A tryptophan in a loop, presenting a broad aromatic ring to any partner, marked the binding site on a cellulose binding domain-containing protein from Micromonospora. The binder was a nanobody of 118 residues. Every structure and binding outcome described here was computed, not measured.

Target sequence: MTGRYRVVQSFDGGFIGEVLIVNASRVDRGWTVRIHFGRGRLVTSWVEGAPQGTARQFDGGFSYVSGVSVPAGGSVPLRFHMEWASSTPRGCTVDGVRCSGL

Starting nanobody: QWQLVESGGGLVQAGGSLRLSCTASGFTLSRYRTGWYRQTAGNEREWVAFIERSGRTYYADSVKGRFTISRDNAKNTVYLQMNSLKPEDTAVYYCATSSRSRGFTTSWGQGTPVTVSS

In silico complex, binder last:
């Protein structure tokens, strides 16, 4: 399971970010994202086109646990809205593996 | 002390229109960035639209060209005009504003439900 980070939309003092979760394996898999920016607050997070999982906010970041598995060879976008942070993460992992696009 | 109240939701046929309102009390809404979000059953809130203090607007791709966010400063109200509604627009719609001056808090309204029938 891998993740690719990008900024979907920037605002003044906030942004919409995305981690694209990719299951390159041959089995359906759940996933966990951990991302932090060193400051700021999560306003909301959601998965585009798939059942939602669970977000847990911590200071300057959040973790997100999938609600359903990603099919083998499939992908899902995790999107989120952060305020009072720059859009460059200090850390981003999917199942402990560092995200690309940093 | 800070309160946001959404209104204007209801049942509408596909292709129809609704205008949602978000009225603030206890603070001046135009001093803060305000957004609309929506939530389907069992899900988290997804971003729909945003209006900056400057009045600049942003939209999620799924609603561009159909929804318009606007603000009336005299009424301390932000609107979401929803046109060409689709069944997948069915959700509870929330407005929210975030403030650094109040400990980096996000203030949410109670939500207003929108149902789009096919």
């Amino acid at each position: 399971m891998t993740g690719r980070y990008r900024v979907v939309q920037s605002f003044d003092g906030g942004f919409i970010g995305e981690v694209l979760i990719v299951n390159a394996s041959r089995v359906d898999r759940g996933w966990t994202v951990r991302i932090h920016f060193g400051r700021g607050r999560l306003v909301t997070s959601w998965v585009e086109g798939a059942p939602q999982g669970t977000a847990r906010q911590f200071d300057g970041g959040f973790s997100y646990v999938s609600g359903v598995s990603v099919p083998a060879g499939g992908s899902v976008p995790l999107r989120f809205h952060m305020e009072w942070a720059s859009s460059t993460p200090r850390g981003c992992t999917v199942d402990g593996v560092r995200c690309s696009g940093l | 002390q800070w309160q946001l109240v959404e209104s204007g939701g209801g049942l509408v046929q596909a292709g129809g229109s609704l205008r949602l309102s978000c009225t603030a009390s206890g603070f001046t809404l135009s001093r803060y960035r305000t957004g609309w979000y929506r939530q389907t059953a069992g899900n988290e809130r997804e971003w729909v639209a945003f209006i900056e203090r400057s009045g600049r607007t942003y939209y999620a791709d799924s609603v561009k060209g159909r929804f318009t966010i606007s603000r009336d400063n005299a009424k301390n109200t932000v609107y979401l005009q929803m046109n060409s509604l689709k069944p997948e627009d069915t959700a509870v719609y929330y407005c929210a504003t975030s403030s650094r001056s109040r400990g980096f808090t996000t203030s949410w309204g109670q939500g207003t439900p929108v149902t789009v029938s096919s």

In sequential numbering along each chain, rather than an antibody scheme, that tryptophan was the target's Trp84. The binder's CDR3 loop lay against it, CDR1 and CDR2 met the target around Phe11, Asp12 and Glu83, and the framework covered target residues Val43, Thr44 and Trp46. Each mutant was made from and compared with the reference, meaning the best design so far.

## Mutant 1: R33H and E52W

Binder residues Arg33 in CDR1 and Glu52 in CDR2 both hydrogen-bonded to the target's Asp12 backbone, and Arg33 formed a salt bridge with Glu83. With R33H and E52W, the nanobody was predicted to bind worse. In a shifted pose, His33 touched target Phe11, and Trp52 lay along Gln9, Ser10 and Phe11. The new packing apparently did not compensate for the contacts it replaced.

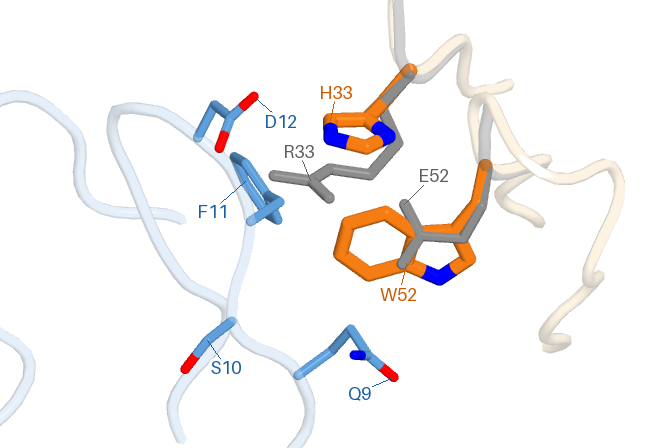
R33H and E52W near target Gln9, Ser10, Phe11 and Asp12, with the old binder overlaid on the new pose (old side chains gray, new orange, target residues blue). Here and below, any dashes link polar atoms that lie close in one sampled model; the text goes by what most predictions agree on, which may be fewer bonds.

## Mutant 2: F50H and S98T

F50H altered a CDR2 ring resting on target Phe11 and His81, and S98T a CDR3 serine against target Trp84. The result was a far poorer predicted binder. The pose moved, His50 had no stable partner, and Thr98 hydrogen-bonded to the target's Val43 backbone. Either edit could have been responsible.

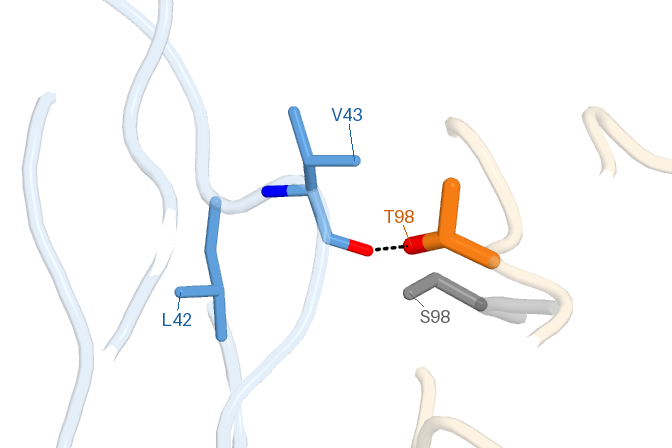
S98T near target Leu42 and Val43, with the old binder overlaid on the new pose.

## Mutant 3: Y58S

Y58S removed a CDR2 ring that lay against target Gln9 and Phe11. This edit was predicted to be strongly deleterious. No reliable binding arrangement emerged, suggesting that serine was too small to replace the tyrosine's packing.

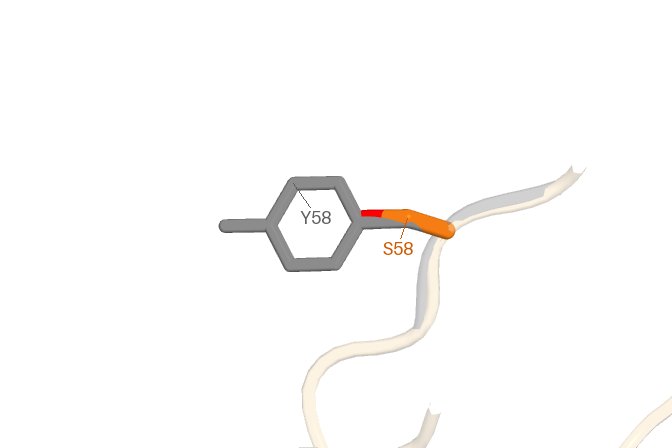
Y58S, with the old binder overlaid on the new pose.

## Mutant 4: F104Y

F104Y added a hydroxyl to a CDR3 residue that touched target Arg41 and Trp84 and made a backbone hydrogen bond to Arg41. The mutant was predicted to bind better and became the reference. Tyr104 kept the same contacts, so they did not explain the gain.

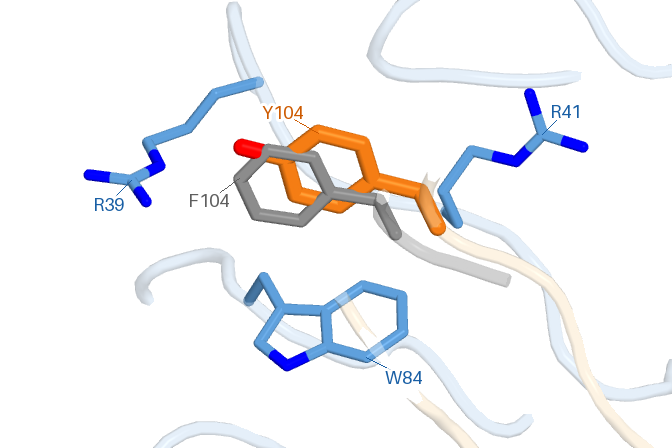
F104Y beside target Arg39, Arg41 and Trp84.

## Mutant 5: F50Y

F50Y made the same substitution in CDR2, where Phe50 contacted target Phe11 and His81. Predicted to be beneficial, it was carried forward. Tyr50 preserved that packing and added a hydrogen bond to target Glu83. The gain probably came from a hydroxyl reaching the carboxylate while the ring kept its partners.

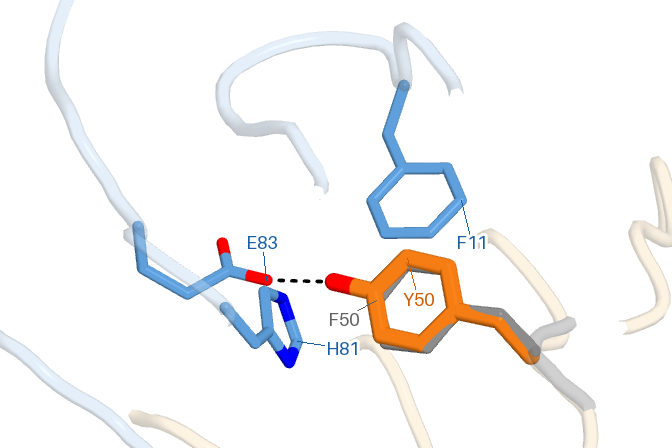
F50Y beside target Phe11, His81 and Glu83.

## Mutant 6: E52D

E52D shortened the binder's Glu52, which touched target Asp12 and hydrogen-bonded to its backbone despite their shared negative charge. The mutant was predicted to bind far worse. The nanobody adopted a different pose, with no persistent contact from Asp52. Since the charge was unchanged, the loss of one methylene group of reach was the likely cause.

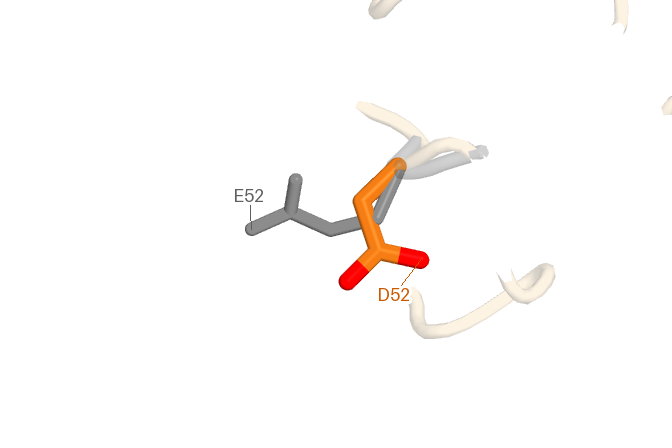
E52D, with the old binder overlaid on the new pose.

## Mutant 7: Y50N and Y58S

Y50N and Y58S replaced both CDR2 tyrosines on target Phe11, the first also touching His81 and Glu83, the second Gln9. Together they gave a far poorer predicted binder. The complex could not be modelled with confidence. Y58S alone had done the same, leaving the effect of Asn50 unknown.

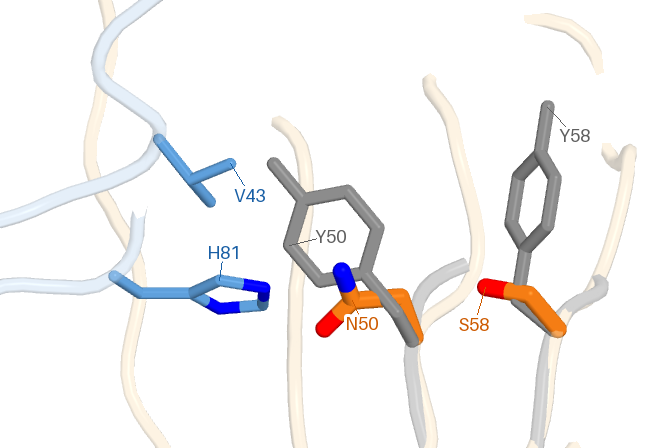
Y50N and Y58S with target Val43 and His81, the old binder overlaid on the new pose.

## Mutant 8: R33N and Y50T

R33N replaced the arginine bonded to target Asp12 and Glu83, and Y50T the tyrosine contacting Phe11, His81 and Glu83. The pair was predicted to be roughly neutral, and the reference stayed. Asn33 retained the bond to the Asp12 backbone, and Thr50 still touched Phe11. A new salt bridge from binder Arg53 to Asp12, with less repulsion from binder Glu52, may have offset the lost bonds to Glu83.

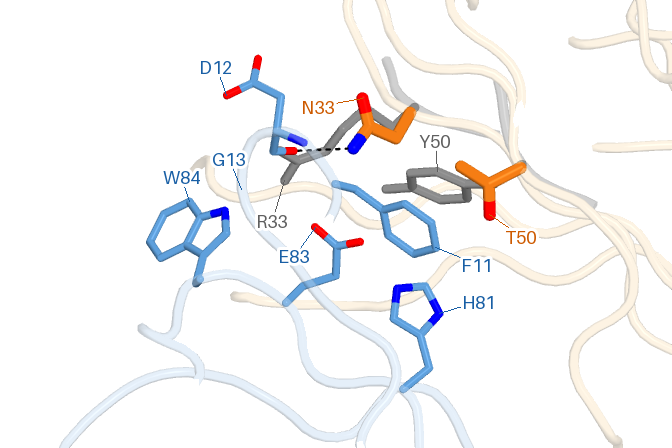
R33N and Y50T among target Phe11, Asp12, His81 and Glu83.

## Mutant 9: R33K and Y104F

R33K exchanged the arginine bonded to target Asp12 and Glu83 for lysine, while Y104F removed the hydroxyl from the ring on Arg41 and Trp84. The mutant was predicted to bind far worse. Its position on the target was uncertain. Reversing a favorable edit plausibly contributed, but the lysine's share could not be separated.

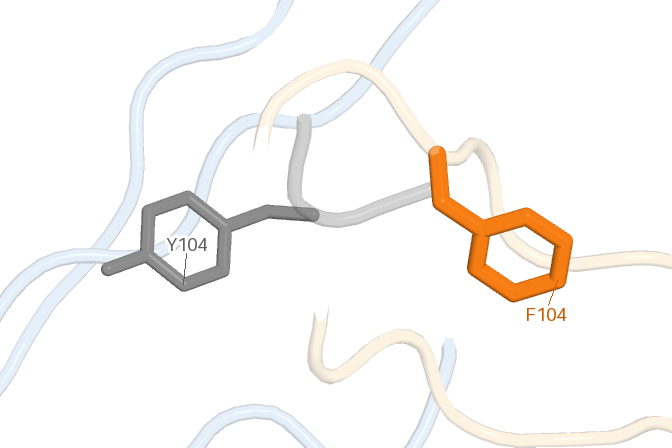
Y104F, with the old binder overlaid on the new pose.

## Mutant 10: S98E and Y104F

S98E and Y104F changed two CDR3 residues touching target Trp84, the latter also contacting Arg41. The combination was predicted to be strongly deleterious. No dependable pose was found. Besides the cost of losing the tyrosine, a long acidic side chain may have fitted badly near target Glu83.

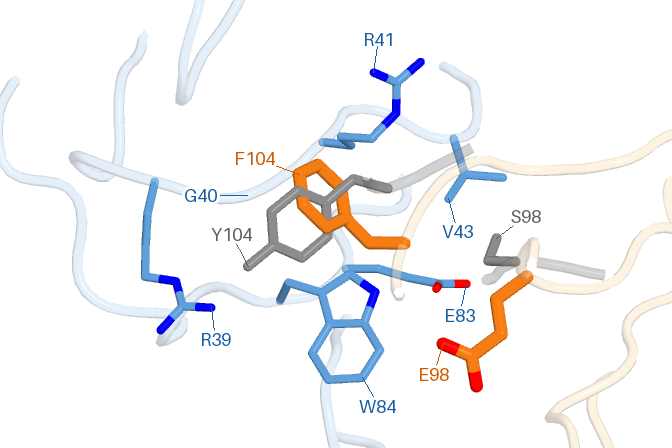
S98E and Y104F near target Arg41, Val43, Glu83 and Trp84.

## Mutant 11: S98V

S98V replaced the serine against target Trp84 with a branched, nonpolar residue. This alone produced a far poorer predicted binder. Val98 met target Thr44 instead, and the shifted framework lost the contacts of its Glu44 with target Trp46 and Gln52. Together with the threonine and glutamate mutants, this suggested little room at position 98.

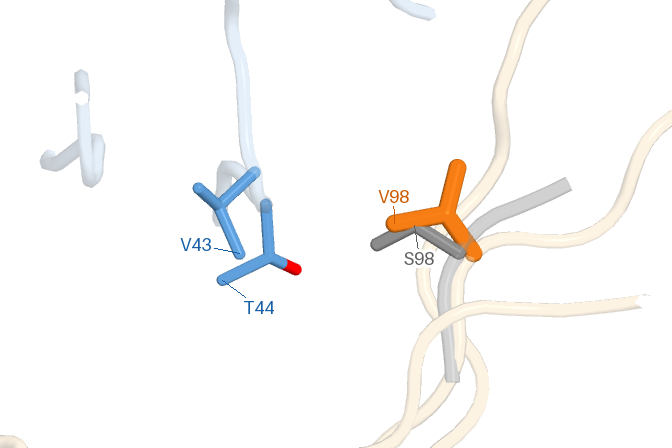
S98V near target Val43 and Thr44, with the old binder overlaid on the new pose.

## Mutant 12: R33P and T105I

R33P replaced the arginine bonded to target Asp12 and Glu83, and T105I a CDR3 threonine that grazed Arg41. The mutant was a better predicted binder, and both edits entered the reference. Pro33 gave up the polar bonds and rested on target Trp84, while Ile105 remained peripheral. Binder Tyr50 gained packing against Glu83, and Tyr104 against target Gly40. A closer fit may have outweighed the salt bridge, although neither edit was tested alone.

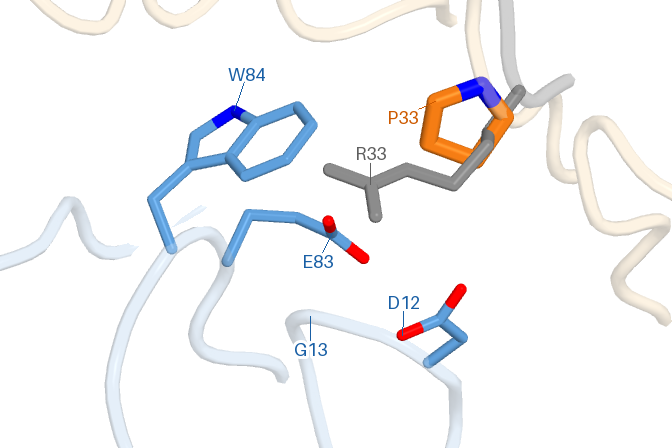
R33P near target Asp12, Gly13, Glu83 and Trp84.

## Mutant 13: I105T and T106I

I105T restored threonine at a position skimming target Arg41, and T106I changed its neighbor, which only brushed Arg41 and Val43. Predicted to bind better, this mutant became the reference. Ile106 nestled against target Val43 and Trp84, Thr105 lightly touched Trp84, and Tyr104 lost its Gly40 contact. Hydrophobic packing by Ile106 was a plausible explanation, though the reversion may also have helped.

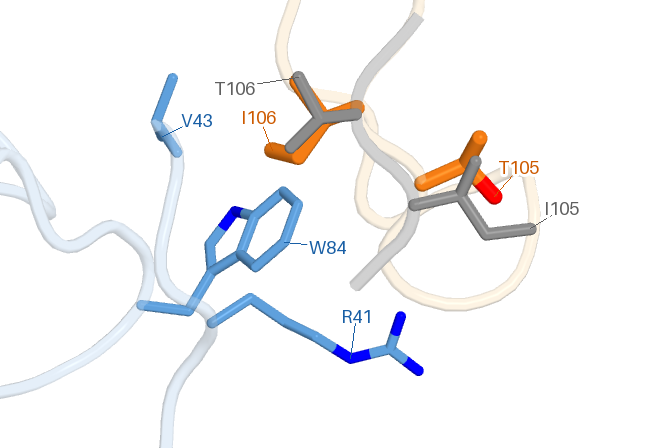
I105T and T106I beside target Arg41, Val43 and Trp84.

## Mutant 14: Y50F and S99D

Y50F removed the hydroxyl bonded to target Glu83, and S99D put a charge on a CDR3 position at the fringe of Trp84. The pair was predicted to be strongly deleterious. Phe50 kept its contacts with Phe11 and His81, but both it and binder Ser98 lost Glu83, and Asp99 found no lasting partner. The missing hydrogen bond probably mattered, and the added charge may have compounded the loss.

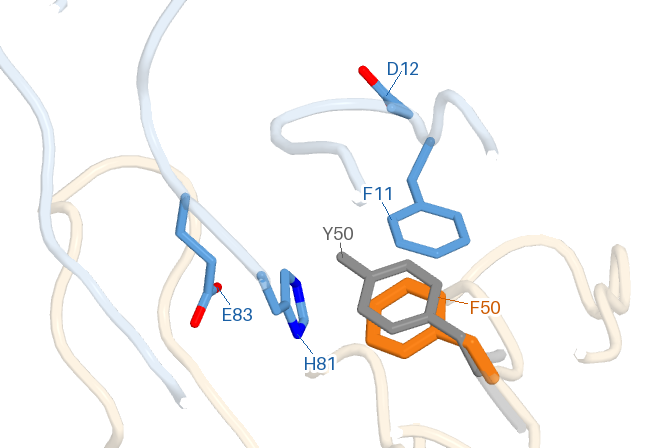
Y50F near target Phe11, Asp12, His81 and Glu83.

## Mutant 15: Y50K and E52R

Y50K and E52R placed positive charges in CDR2, replacing the tyrosine on target Phe11, His81 and Glu83 and the glutamate on Asp12. The nanobody was predicted to bind far worse. With no trustworthy pose, contacts offered no explanation, but opposing the target's acidic residues with basic ones was evidently insufficient.

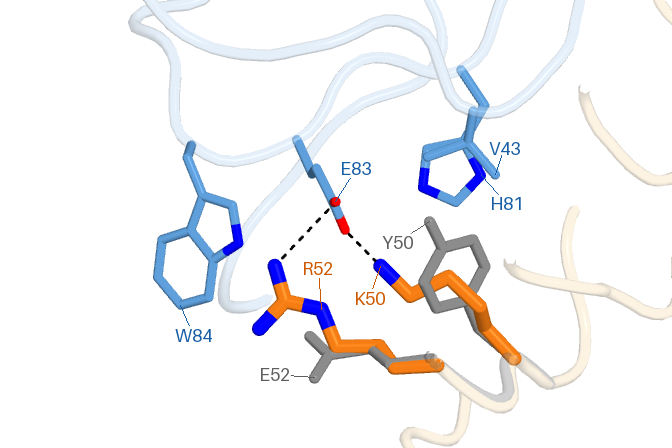
Y50K and E52R with target Val43, His81, Glu83 and Trp84, the old binder overlaid on the new pose.

## Mutant 16: E52R

E52R alone reversed the charge of the glutamate bonded to the target's Asp12 backbone. It yielded a far poorer predicted binder. In a different pose, Arg52 formed a salt bridge with target Glu83, hydrogen-bonded to the Gly13 backbone and touched Trp84. These locally attractive contacts apparently could not make up for abandoning the earlier arrangement.

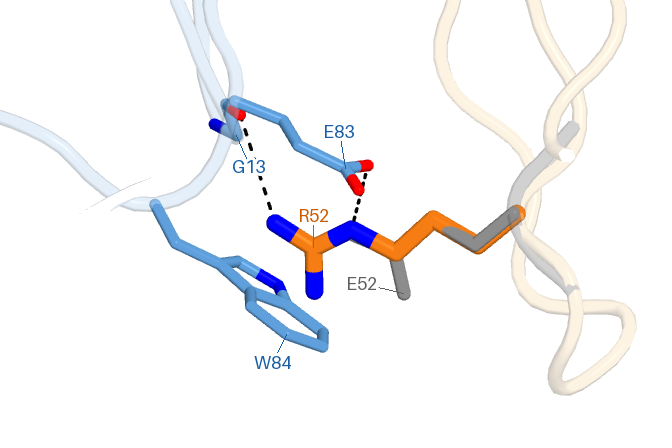
E52R near target Gly13, Glu83 and Trp84, with the old binder overlaid on the new pose.

## The resulting design

Mutant 13 was the best design overall. Carrying R33P, F50Y, F104Y and T106I, it was predicted to bind far better than the starting nanobody.

Final sequence: QWQLVESGGGLVQAGGSLRLSCTASGFTLSRYPTGWYRQTAGNEREWVAYIERSGRTYYADSVKGRFTISRDNAKNTVYLQMNSLKPEDTAVYYCATSSRSRGYTISWGQGTPVTVSS

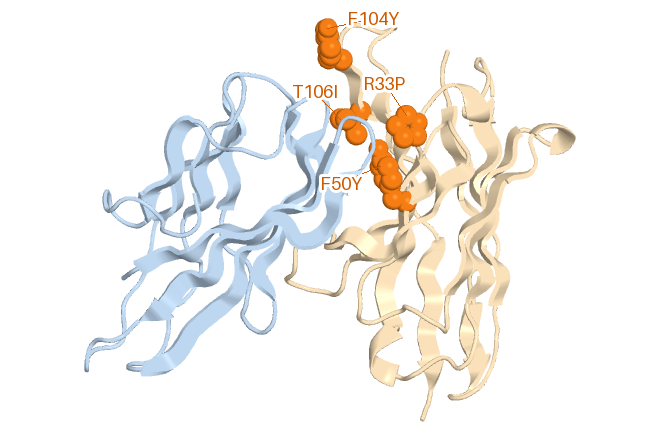
The whole final complex, with the target pale blue, the binder pale orange and side chains that differ from the start as orange spheres.

The predictions favored a binder covering both the Phe11 and Trp84 regions of the target. Around Phe11, they preferred an aromatic ring at binder position 58, a tyrosine at 50 whose hydroxyl reached Glu83, and a glutamate at 52 long enough to bond to the Asp12 backbone. Around Trp84, they preferred a small serine at 98 and tyrosine at 104, with nonpolar Pro33 and Ile106 supported only by paired edits. Framework residues including Tyr37, Trp47 and Trp108 completed the modelled interface but were never varied.

The predictions argued against trimming Tyr58 to serine, enlarging Ser98, and shortening Glu52 or reversing its charge. They did not require the salt bridge from Arg33, and generally favored added packing or hydrogen bonding that left the nanobody's pose intact.